# Shaping a minibinder against a DUF4365 protein

The binder covered an exposed stretch of β-sheet on its target, a DUF4365 domain-containing protein from Pseudomonadota. Tryptophan, methionine and leucine side chains gave this surface a hydrophobic centre, bordered by arginines and lysines. The 70-residue minibinder laid its first helix across the sheet and its N-terminal strand along the edge, while its third helix reached nearby loops. All structures here were computer models, and the effects on binding were predicted from them, not measured.

Target sequence: MTLPAHKTTDGAAAARYAAGLLGVATCAETTATTMAEDAGKVDVKFSFRHIVATGKLITAHAQVKAGPSYRRDSSNTQFLTLRIDKATLQALSGTGMPGLVIWVPPPPMDRLYWYATDPRRPLRTPAKVRRTQYLRPSLRYDLSRLYDYASWSRRYTKQTVAALSSAQVMPRAKEAYKALKAQQWHNPLVGPLQITRFAWRHITRRSKSVARRTMSLRILPYLKAFLASPPDRYTSNFVGLKANGSITTETRYLMCWYRQALTVDGESHSLLVRIREEITYPTEWAKRPLSDTEVQQVATLAAWWCKRDK

Starting binder, the first baseline: MDFIVASVGSENPADTLQFILEVLEFLAEDGELGDDSREMRSALRRLARSSRGYSEAELEAKLDDILDAY

Structure prediction before any mutation:
């Protein structure tokens, strides 16, 4: 849903609109706004509950930029290029917390785009924002992960993968997967992690190369050493939105990378684990206050494989 | 393709390139990438083959250029 666009270039009104939507999208417990002398700029301080850590409150900072002057043309139709001065990015990054820039485009104003600073990366200007990276109730998940990631440490131990005859690979994999499905899992990116036939069907699909399929089955018994541990690196890949009546389902895939996780045939390998995340929320989420119980998330193991290090 | 990349500790652009290629090749094998990713994947593979000739700063810049262009 899109709120009616402002007919004027009144930056203060656009900024208040954006601050309100940010509060709704994150189910924020508090928001505070401060107007800068330049009417196209508003600072927003807001707090919201972490998606995984029960009782943990995150305080974050956003700067709202309104109007066409903040956009540069881009040859890539999948990105927007935003003019965000280096001082702004530096100020937002300097706290060790993720900061946000929210761009409010001119009317029709149907999508408000966000860009998050990452304290671990060099500052970049102009900022590149995918056209799919706009305010939705999924934002709280992204921010919680960015907030946590600054403090993660490696907590897994390298596993030595047993050599198996070809005849033993599938029986051992089936036994291990049954054991994984029988346990409840808590993953630091997503919280509860469901293990169903979904990943098994994916890994055993005949369209996969035999070598890749065999290796994924061979390493499967060792997944238990990693699923509850923070990865060294992750991505979040947007897939799409599907509306079914009053409920929208947002689908994304998370890819987790565990470096130097496995020794296979005497050689060090990284483990990659893919998680499907489905976040549901009211289609009309922006029209009224949103309860955090109206935003639901299901995370399901989707795939895994390994790659020789180096 | 939308990436939000986070890591523990210092970022190494060679590791980032390897990670991105592994993710993209996995998705392509599954049929989950459209034809519009083909040029980006080819550019990334070319960069990986020549990466030993670049400093970390040069490699990071070239990686960013490819990701921004595609």
């Amino acid at each position: 849903m899109t709120l009616p666009a402002h007919k004027t270039t009144d930056g203060a009104a656009a900024a208040r609109y954006a601050a309100g939507l940010l509060g709704v999208a994150t189910c924020a417990e508090t928001t505070a706004t401060t107007m800068a002398e330049d009417a196209g700029k508003v600072d927003v301080k807001f707090s919201f509950r972490h998606i995984v850590a029960t009782g943990k409150l995150i305080t974050a900072h956003a700067q709202v930029k309104a109007g066409p002057s903040y956009r540069r043309d881009s040859s890539n139709t999948q990105f927007l290029t935003l003019r965000i001065d280096k001082a702004t990015l530096q100020a937002l990054s300097g706290t060790g917390m993720p900061g946000l820039v929210i761009w409010v485009p001119p009317p029709p104003m149907d999508r408000l785009y966000w860009y998050a600073t990452d304290p671990r990366r060099p500052l970049r200007t102009p900022a590149k924002v995918r056209r799919t990276q706009y305010l939705r109730p999924s934002l709280r998940y992204d921010l919680s992960r960015l907030y946590d990631y600054a403090s993660w440490s490696r907590r897994y131990t390298k596993q030595t993968v047993a050599a198996l005859s070809s005849a033993q690979v599938m029986p051992r994999a089936k036994e291990a997967y049954k054991a994984l499905k029988a346990q409840q899992w808590h993953n630091p990116l997503v919280g509860p992690l469901q293990i169903t036939r979904f990943a098994w069907r994916h890994i055993t699909r005949r369209s996969k190369s035999v070598a890749r399929r065999t290796m994924s089955l061979r390493i499967l018994p060792y997944l238990k050493a990693f699923l509850a541990s923070p990865p060294d690196r992750y991505t979040s890949n947007f897939v799409g939105l599907k509306a079914n009546g009053s409920i929208t389902t947002e689908t994304r895939y998370l890819m987790c990378w565990y470096r130097q996780a496995l020794t296979v045939d005497g050689e060090s390998h990284s483990l990659l684990v893919r998680i499907r995340e489905e976040i549901t929320y009211p289609t009309e989420w922006a029209k009224r206050p949103l309860s955090d119980t109206e935003v639901q998330q299901v995370a399901t193991l989707a795939a895994w494989w390994c790659k020789r290090d180096k | 393709m939308d990436f939000i990349v986070a890591s523990v500790g210092s970022e190494n652009p060679a590791d980032t390139l390897q990670f991105i290629l592994e993710v993209l090749e996995f998705l392509a094998e599954d049929g989950e990438l459209g034809d519009d990713s083909r040029e980006m994947r080819s550019a990334l593979r070319r960069l990986a083959r020549s990466s030993r000739g670049y400093s970390e700063a040069e490699l990071e810049a070239k990686l960013d250029d490819i990701l921004d262009a595609y």

## 1. D15L

The replacement D15L was predicted to strengthen binding greatly and became the baseline. On the binder's first helix, Asp15 had formed a salt bridge with target Arg259. Leucine packed against that arginine instead, and its backbone hydrogen-bonded to target Arg233. Binder Glu22 also traded its salt bridge with target Lys307 for contact with Trp257. Arginine has a long aliphatic stem, and covering it may have been worth more than an exposed charge pair.

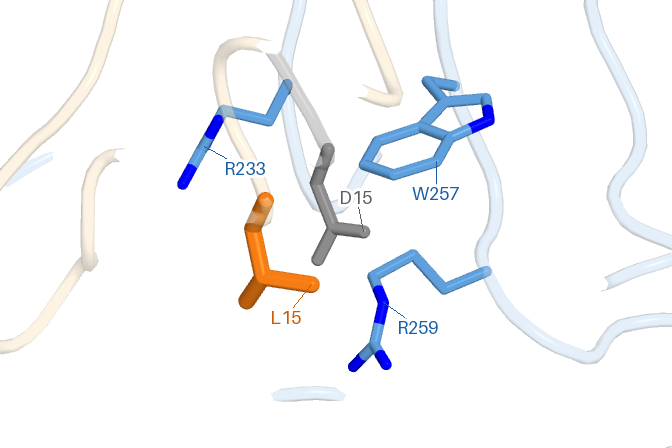
D15L with the old side chain in gray, the new one in orange, and target Arg233, Trp257 and Arg259 in blue. Only one of the repeated predictions is pictured each time, with dashes for its possible hydrogen bonds; only those that persist from model to model count as bonds in the text.

## 2. F19L/E32L

F19L/E32L scored far below the baseline. Binder Phe19 had nestled among target Arg233, Tyr234, Thr235, Trp257 and Leu272, while Glu32, in a binder loop, paired with target Arg274. The variant could not be placed reliably, so its contacts were unknown. Losing the ring, the charge or both could have been responsible.

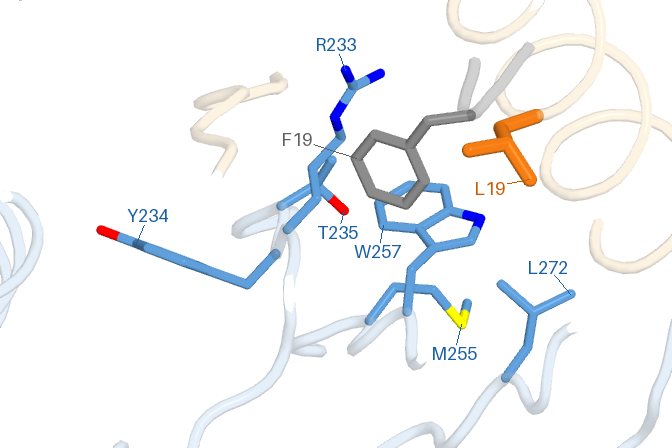
F19L with target Arg233, Tyr234, Thr235, Met255, Trp257 and Leu272.

## 3. L27H/D30A

Predicted affinity decreased sharply with L27H/D30A. On the first helix, binder Leu27 had rested on target Met255, and binder Asp30 had engaged target His202, Lys208 and Arg212. The model found no trustworthy binding arrangement. A polar ring beside methionine and the removal of an acid from a basic patch were both plausible costs, but the trial did not separate them.

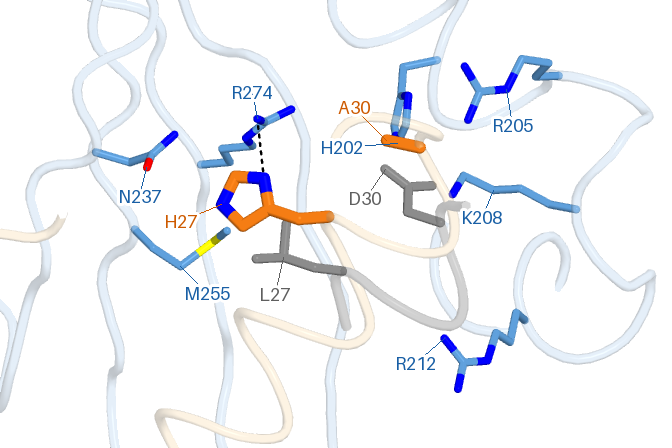
L27H/D30A with target residues including His202, Lys208, Arg212 and Met255.

## 4. F26Y

F26Y came out behind in the prediction. Phe26, on the binder's first helix, had touched target Arg212, Met255, Arg274, Ala303 and Trp305. Tyrosine kept only Trp305 from that group and added a hydrogen bond to target His202. Accommodating the hydroxyl apparently cost more in packing than the new bond returned.

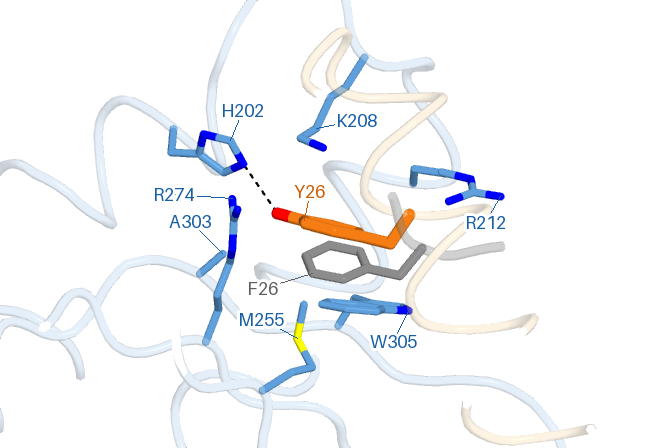
F26Y among target His202, Arg212, Met255, Arg274, Ala303 and Trp305.

## 5. A6G/V8R

A6G/V8R brought a predicted gain, and both strand replacements were carried forward. Binder Val8 had leaned on target Tyr149. Arginine lay against target Trp152, Ser153 and Arg154, and formed both a salt bridge and a main-chain hydrogen bond with Asp232. Binder Gly6 gave up alanine's packing against target Tyr234 but kept the backbone pairing. The new contacts centred on the arginine, although neither replacement was tested alone.

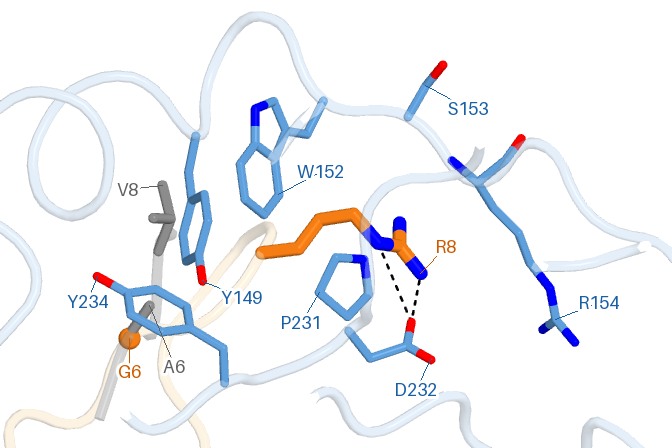
A6G/V8R, with the old binder laid onto the new pose, near target Tyr149, Trp152, Asp232 and Tyr234.

## 6. E32Q/L67I

E32Q/L67I was predicted to weaken binding. Neutral glutamine at binder position 32 lost the salt bridge to target Arg274 and only grazed it. On the binder's third helix, Ile67 brushed target Phe79 and Arg130, without the backbone hydrogen bond that Leu67 had made to Arg130. Either loss may have mattered.

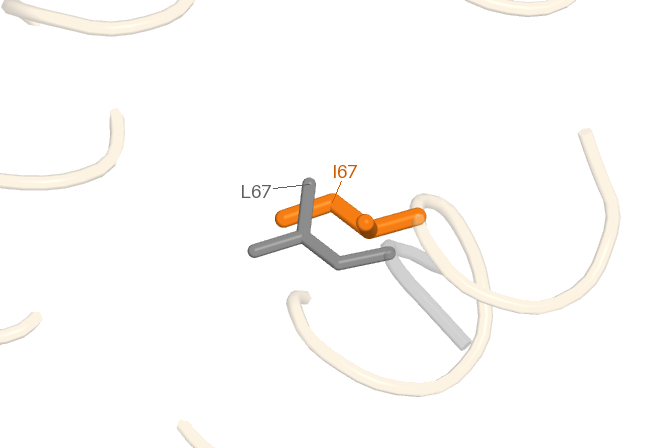
L67I, with no target residue close enough to be drawn.

## 7. R8L/D68H

R8L/D68H left predicted affinity about the same, and the baseline stayed. Binder Leu8 lost the salt bridge to target Asp232 but kept the main-chain bond and packed against Tyr149, Trp152 and Pro231. Binder His68 exchanged aspartate's salt bridge with target Arg124 for contacts with Asn76 and Phe79. The new contacts may have compensated at each site, or the replacements may have offset each other.

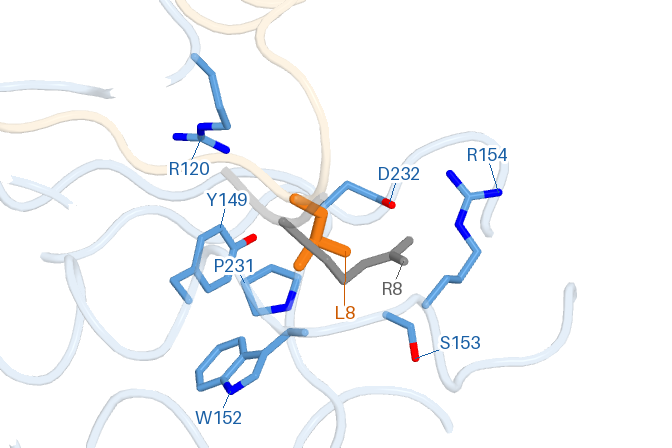
R8L beside target Tyr149, Trp152, Pro231 and Asp232.

## 8. F26Y

F26Y, now made on the baseline carrying A6G/V8R, again gave a predicted loss. The binder's tyrosine bonded to target His202 and stayed on Trp305, but lost phenylalanine's contacts with Arg212 and Met255. No other contacts changed, which supported the inference that the cost lay in the ring's own packing.

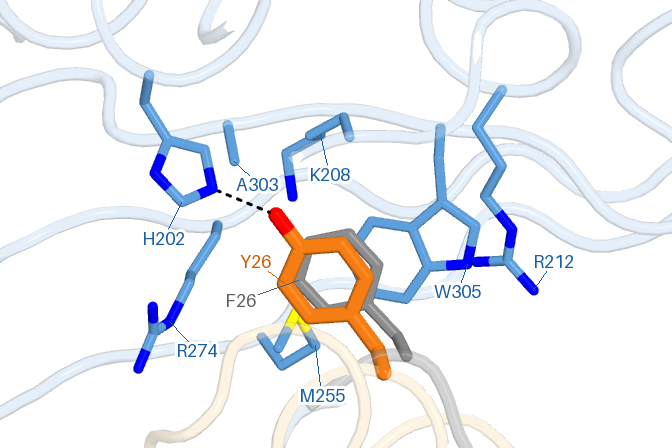
F26Y with target His202, Arg212, Met255 and Trp305.

## 9. L15R/F26L

L15R/F26L fell far behind in the prediction. Binder Leu15 had packed against target Arg233, Trp257 and Arg259, whereas arginine put a positive charge next to Arg259. Binder Leu26 reached target Leu272 and Trp305 but lost the ring's contacts with Arg212 and Met255. Charge repulsion and poorer coverage of the sheet could both have contributed.

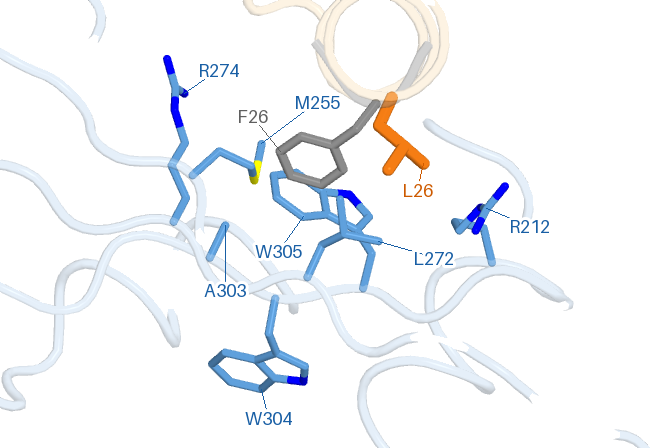
F26L with target Arg212, Met255, Leu272 and Trp305.

## 10. L67A

With L67A, predicted affinity decreased. The backbone hydrogen bond from binder Leu67 to target Arg130 disappeared, and alanine only skimmed target Phe79. Elsewhere, binder Asp2 and Leu27 lost their packing against target Phe238 and Met255, respectively. Leucine's own contact had been through the backbone, so its side chain may have acted indirectly, perhaps by supporting the binder's fold.

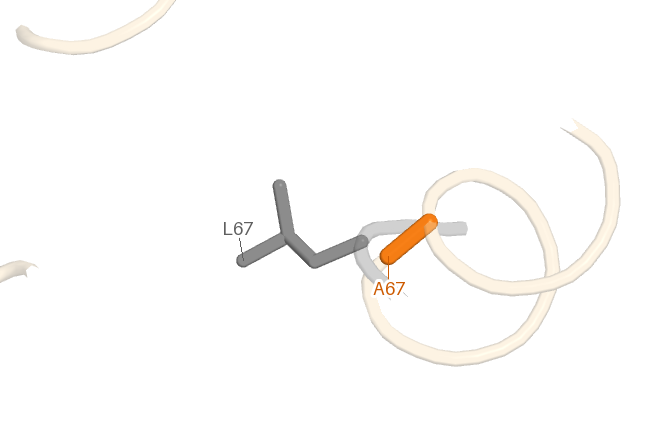
L67A, with no target residue near enough to appear.

## 11. F19Y/F26Y

F19Y/F26Y produced a large predicted loss. Binder Tyr19 kept the phenylalanine's neighbours and added hydrogen bonds to target Thr235 and the Met255 backbone, while binder Tyr26 behaved as before. Binder Glu22 lost its hold on target Trp257, and binder Glu25 its salt bridge to target Lys307. The drop exceeded that for F26Y alone, suggesting that a hydroxyl at position 19 added a cost despite finding partners.

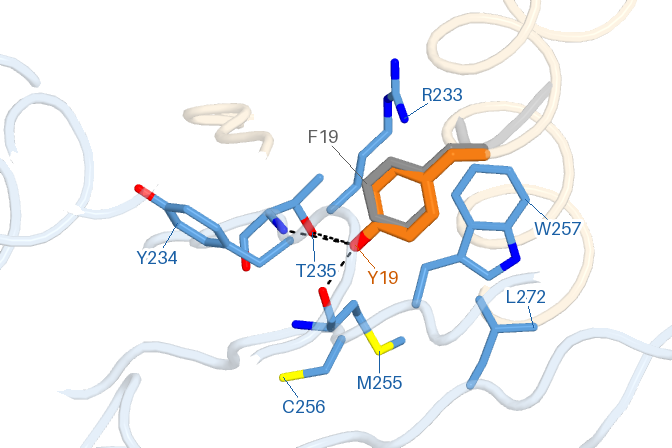
F19Y among target Arg233, Tyr234, Thr235, Met255, Trp257 and Leu272.

## 12. I4R/E11N

I4R/E11N scored above the baseline and took its place. On the binder's strand, Ile4 had packed against target Trp114, Asp142 and Leu146. Arginine kept the Trp114 contact and the backbone pairing with target Ser236, and added a salt bridge to Asp142 and a hydrogen bond to Gln133. In the following binder loop, Asn11 removed a negative charge that had sat near target Asp118. Both replacements appeared to improve charge matching, so neither could be credited alone.

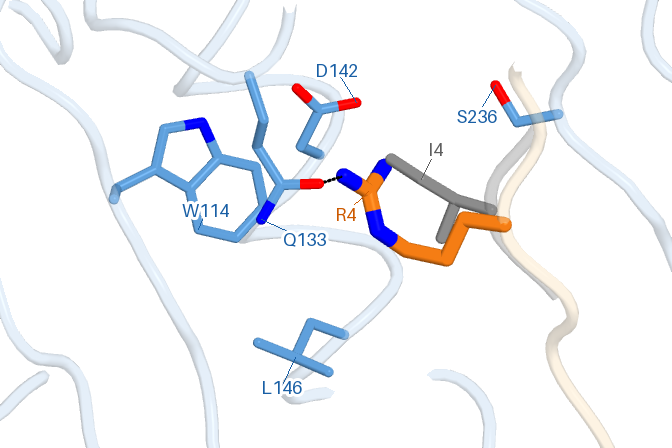
I4R with target Trp114, Gln133, Asp142, Leu146 and Ser236.

## 13. S10D

S10D made no clear difference to predicted affinity and was not kept. Serine and aspartate at this binder loop position both made only glancing contact with target Arg233. The added charge formed no salt bridge, probably because it was too peripheral.

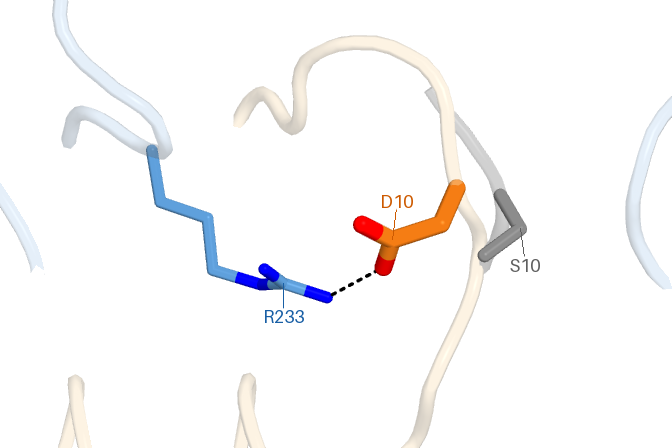
S10D beside target Arg233.

## 14. M1I

M1I was predicted to weaken binding. The binder's first residue kept its backbone hydrogen bond to target Arg130 but no longer packed against Asn237. Contacts from binder Phe26 to target Arg274 and from binder Asp36 to target Gln78 also disappeared. The shorter, branched isoleucine may have lacked methionine's reach.

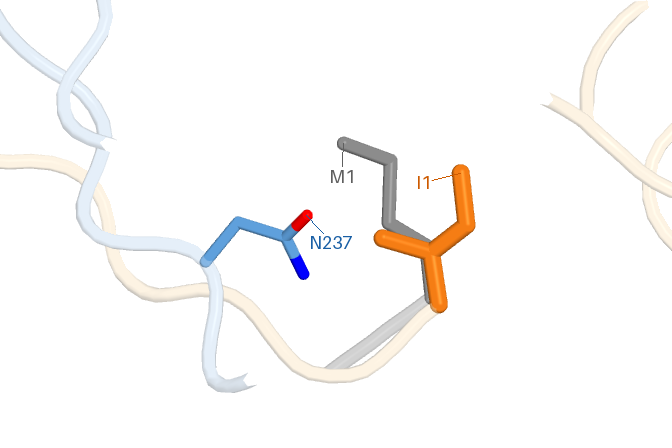
M1I beside target Asn237.

## 15. R4K/E29F

Predicted affinity decreased steeply with R4K/E29F, and the model could not settle on a dependable placement. Binder Arg4 had engaged target Trp114, Gln133 and Asp142, and binder Glu29 had paired with target Arg212. Lysine retained the charge but not arginine's flat, multiply hydrogen-bonding tip, while phenylalanine removed an acid from the basic rim. Their shares of the loss remained unknown.

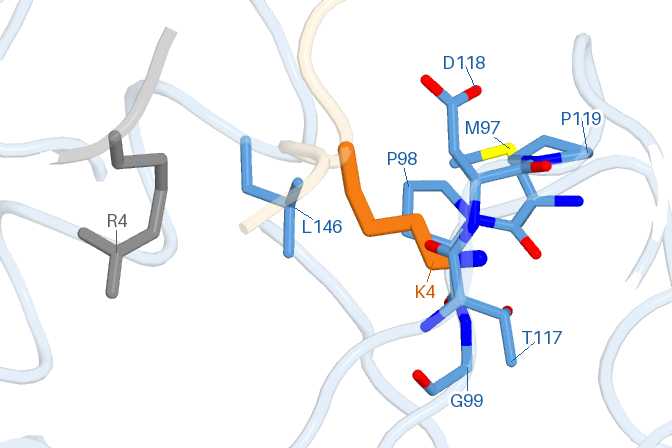
R4K, with the variant laid onto the earlier design's pose, near target Met97, Pro98, Thr117, Asp118 and Leu146.

## 16. F3L/E22M

F3L/E22M scored about level with the baseline and was not adopted. Binder Leu3 touched target Thr235 and Asn237, as phenylalanine had. Binder Met22 lost glutamate's hydrogen bond to target Trp257 but still lay against the ring and extended to Leu272 and Lys307. The extra packing may have balanced the lost polar contacts, which included the salt bridge from binder Asp30 to target Arg212.

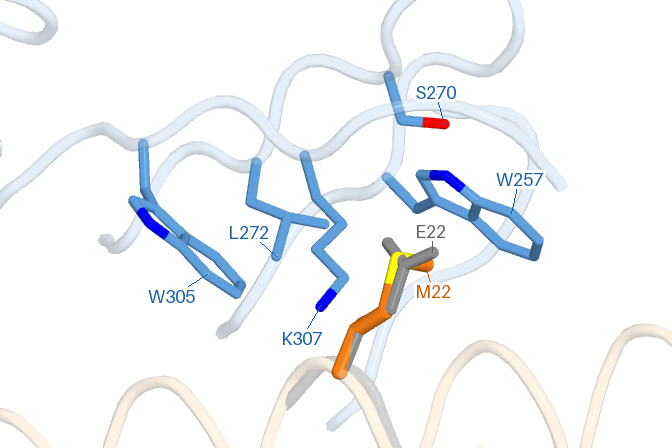
E22M with target Trp257, Ser270, Leu272, Trp305 and Lys307.

## 17. F3L/D68N

F3L/D68N came out behind in the prediction. Binder Leu3 again preserved the contacts with target Thr235 and Asn237. Binder Asn68 rested against target Phe79 and Lys128 but lost the salt bridge to Arg124, and binder Glu22 lost contact with target Trp257. The missing charge was an incomplete explanation, since His68 had also lacked that bridge in a variant that scored level.

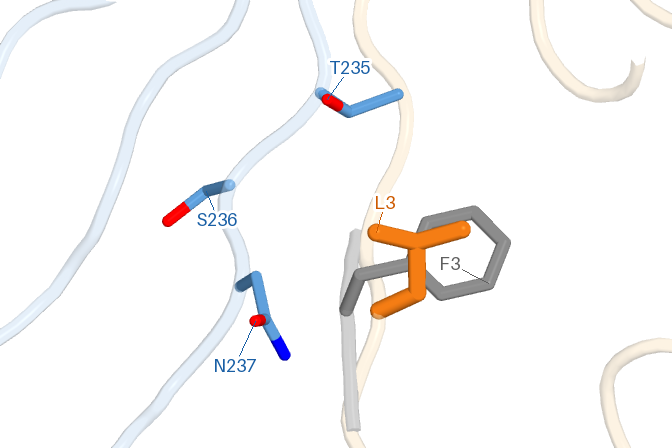
F3L beside target Thr235, Ser236 and Asn237.

## The best design and what the predictions favored

The best design came from trial 12. It carried I4R/A6G/V8R/E11N/D15L and scored far above the starting binder, with a confidently modelled interface.

Final binder: MDFRVGSRGSNNPALTLQFILEVLEFLAEDGELGDDSREMRSALRRLARSSRGYSEAELEAKLDDILDAY

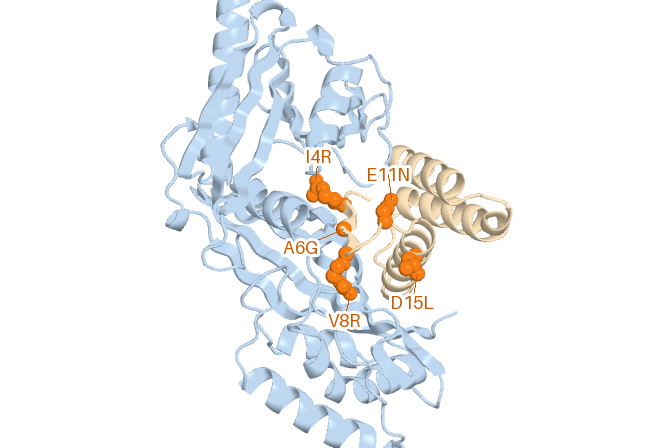
The whole final complex, with the target in pale blue, the binder in pale orange, and side chains that differ from the start as orange spheres.

Over the target's sheet, the predictions favored a nonpolar helix face: leucine at binder position 15 against target Arg259, and phenylalanines at 19 and 26 over the patch formed by target Met255, Trp257, Leu272 and Trp305. Along the sheet's edge, they favored a backbone-paired strand, with binder Arg4 and Arg8 reaching target Asp142 and Asp232, alongside binder Gly6 and a neutral Asn11. These gains came in pairs, and leucine at position 8 was tolerated in one combination.

At the basic rim, the favored design kept acids at binder positions 29, 30 and 32, facing target Lys208, Arg212 and Arg274. Every variant that removed one scored lower, although each also carried a second replacement. Single replacements supported keeping binder Met1 and Leu67.

The predictions argued most clearly against tyrosine at binder position 26. Paired trials also cautioned against leucine at 19 or 26, tyrosine at 19, histidine at 27 and a positive charge at 15. In the hydrophobic centre, they favored close nonpolar packing over additional hydrogen bonds.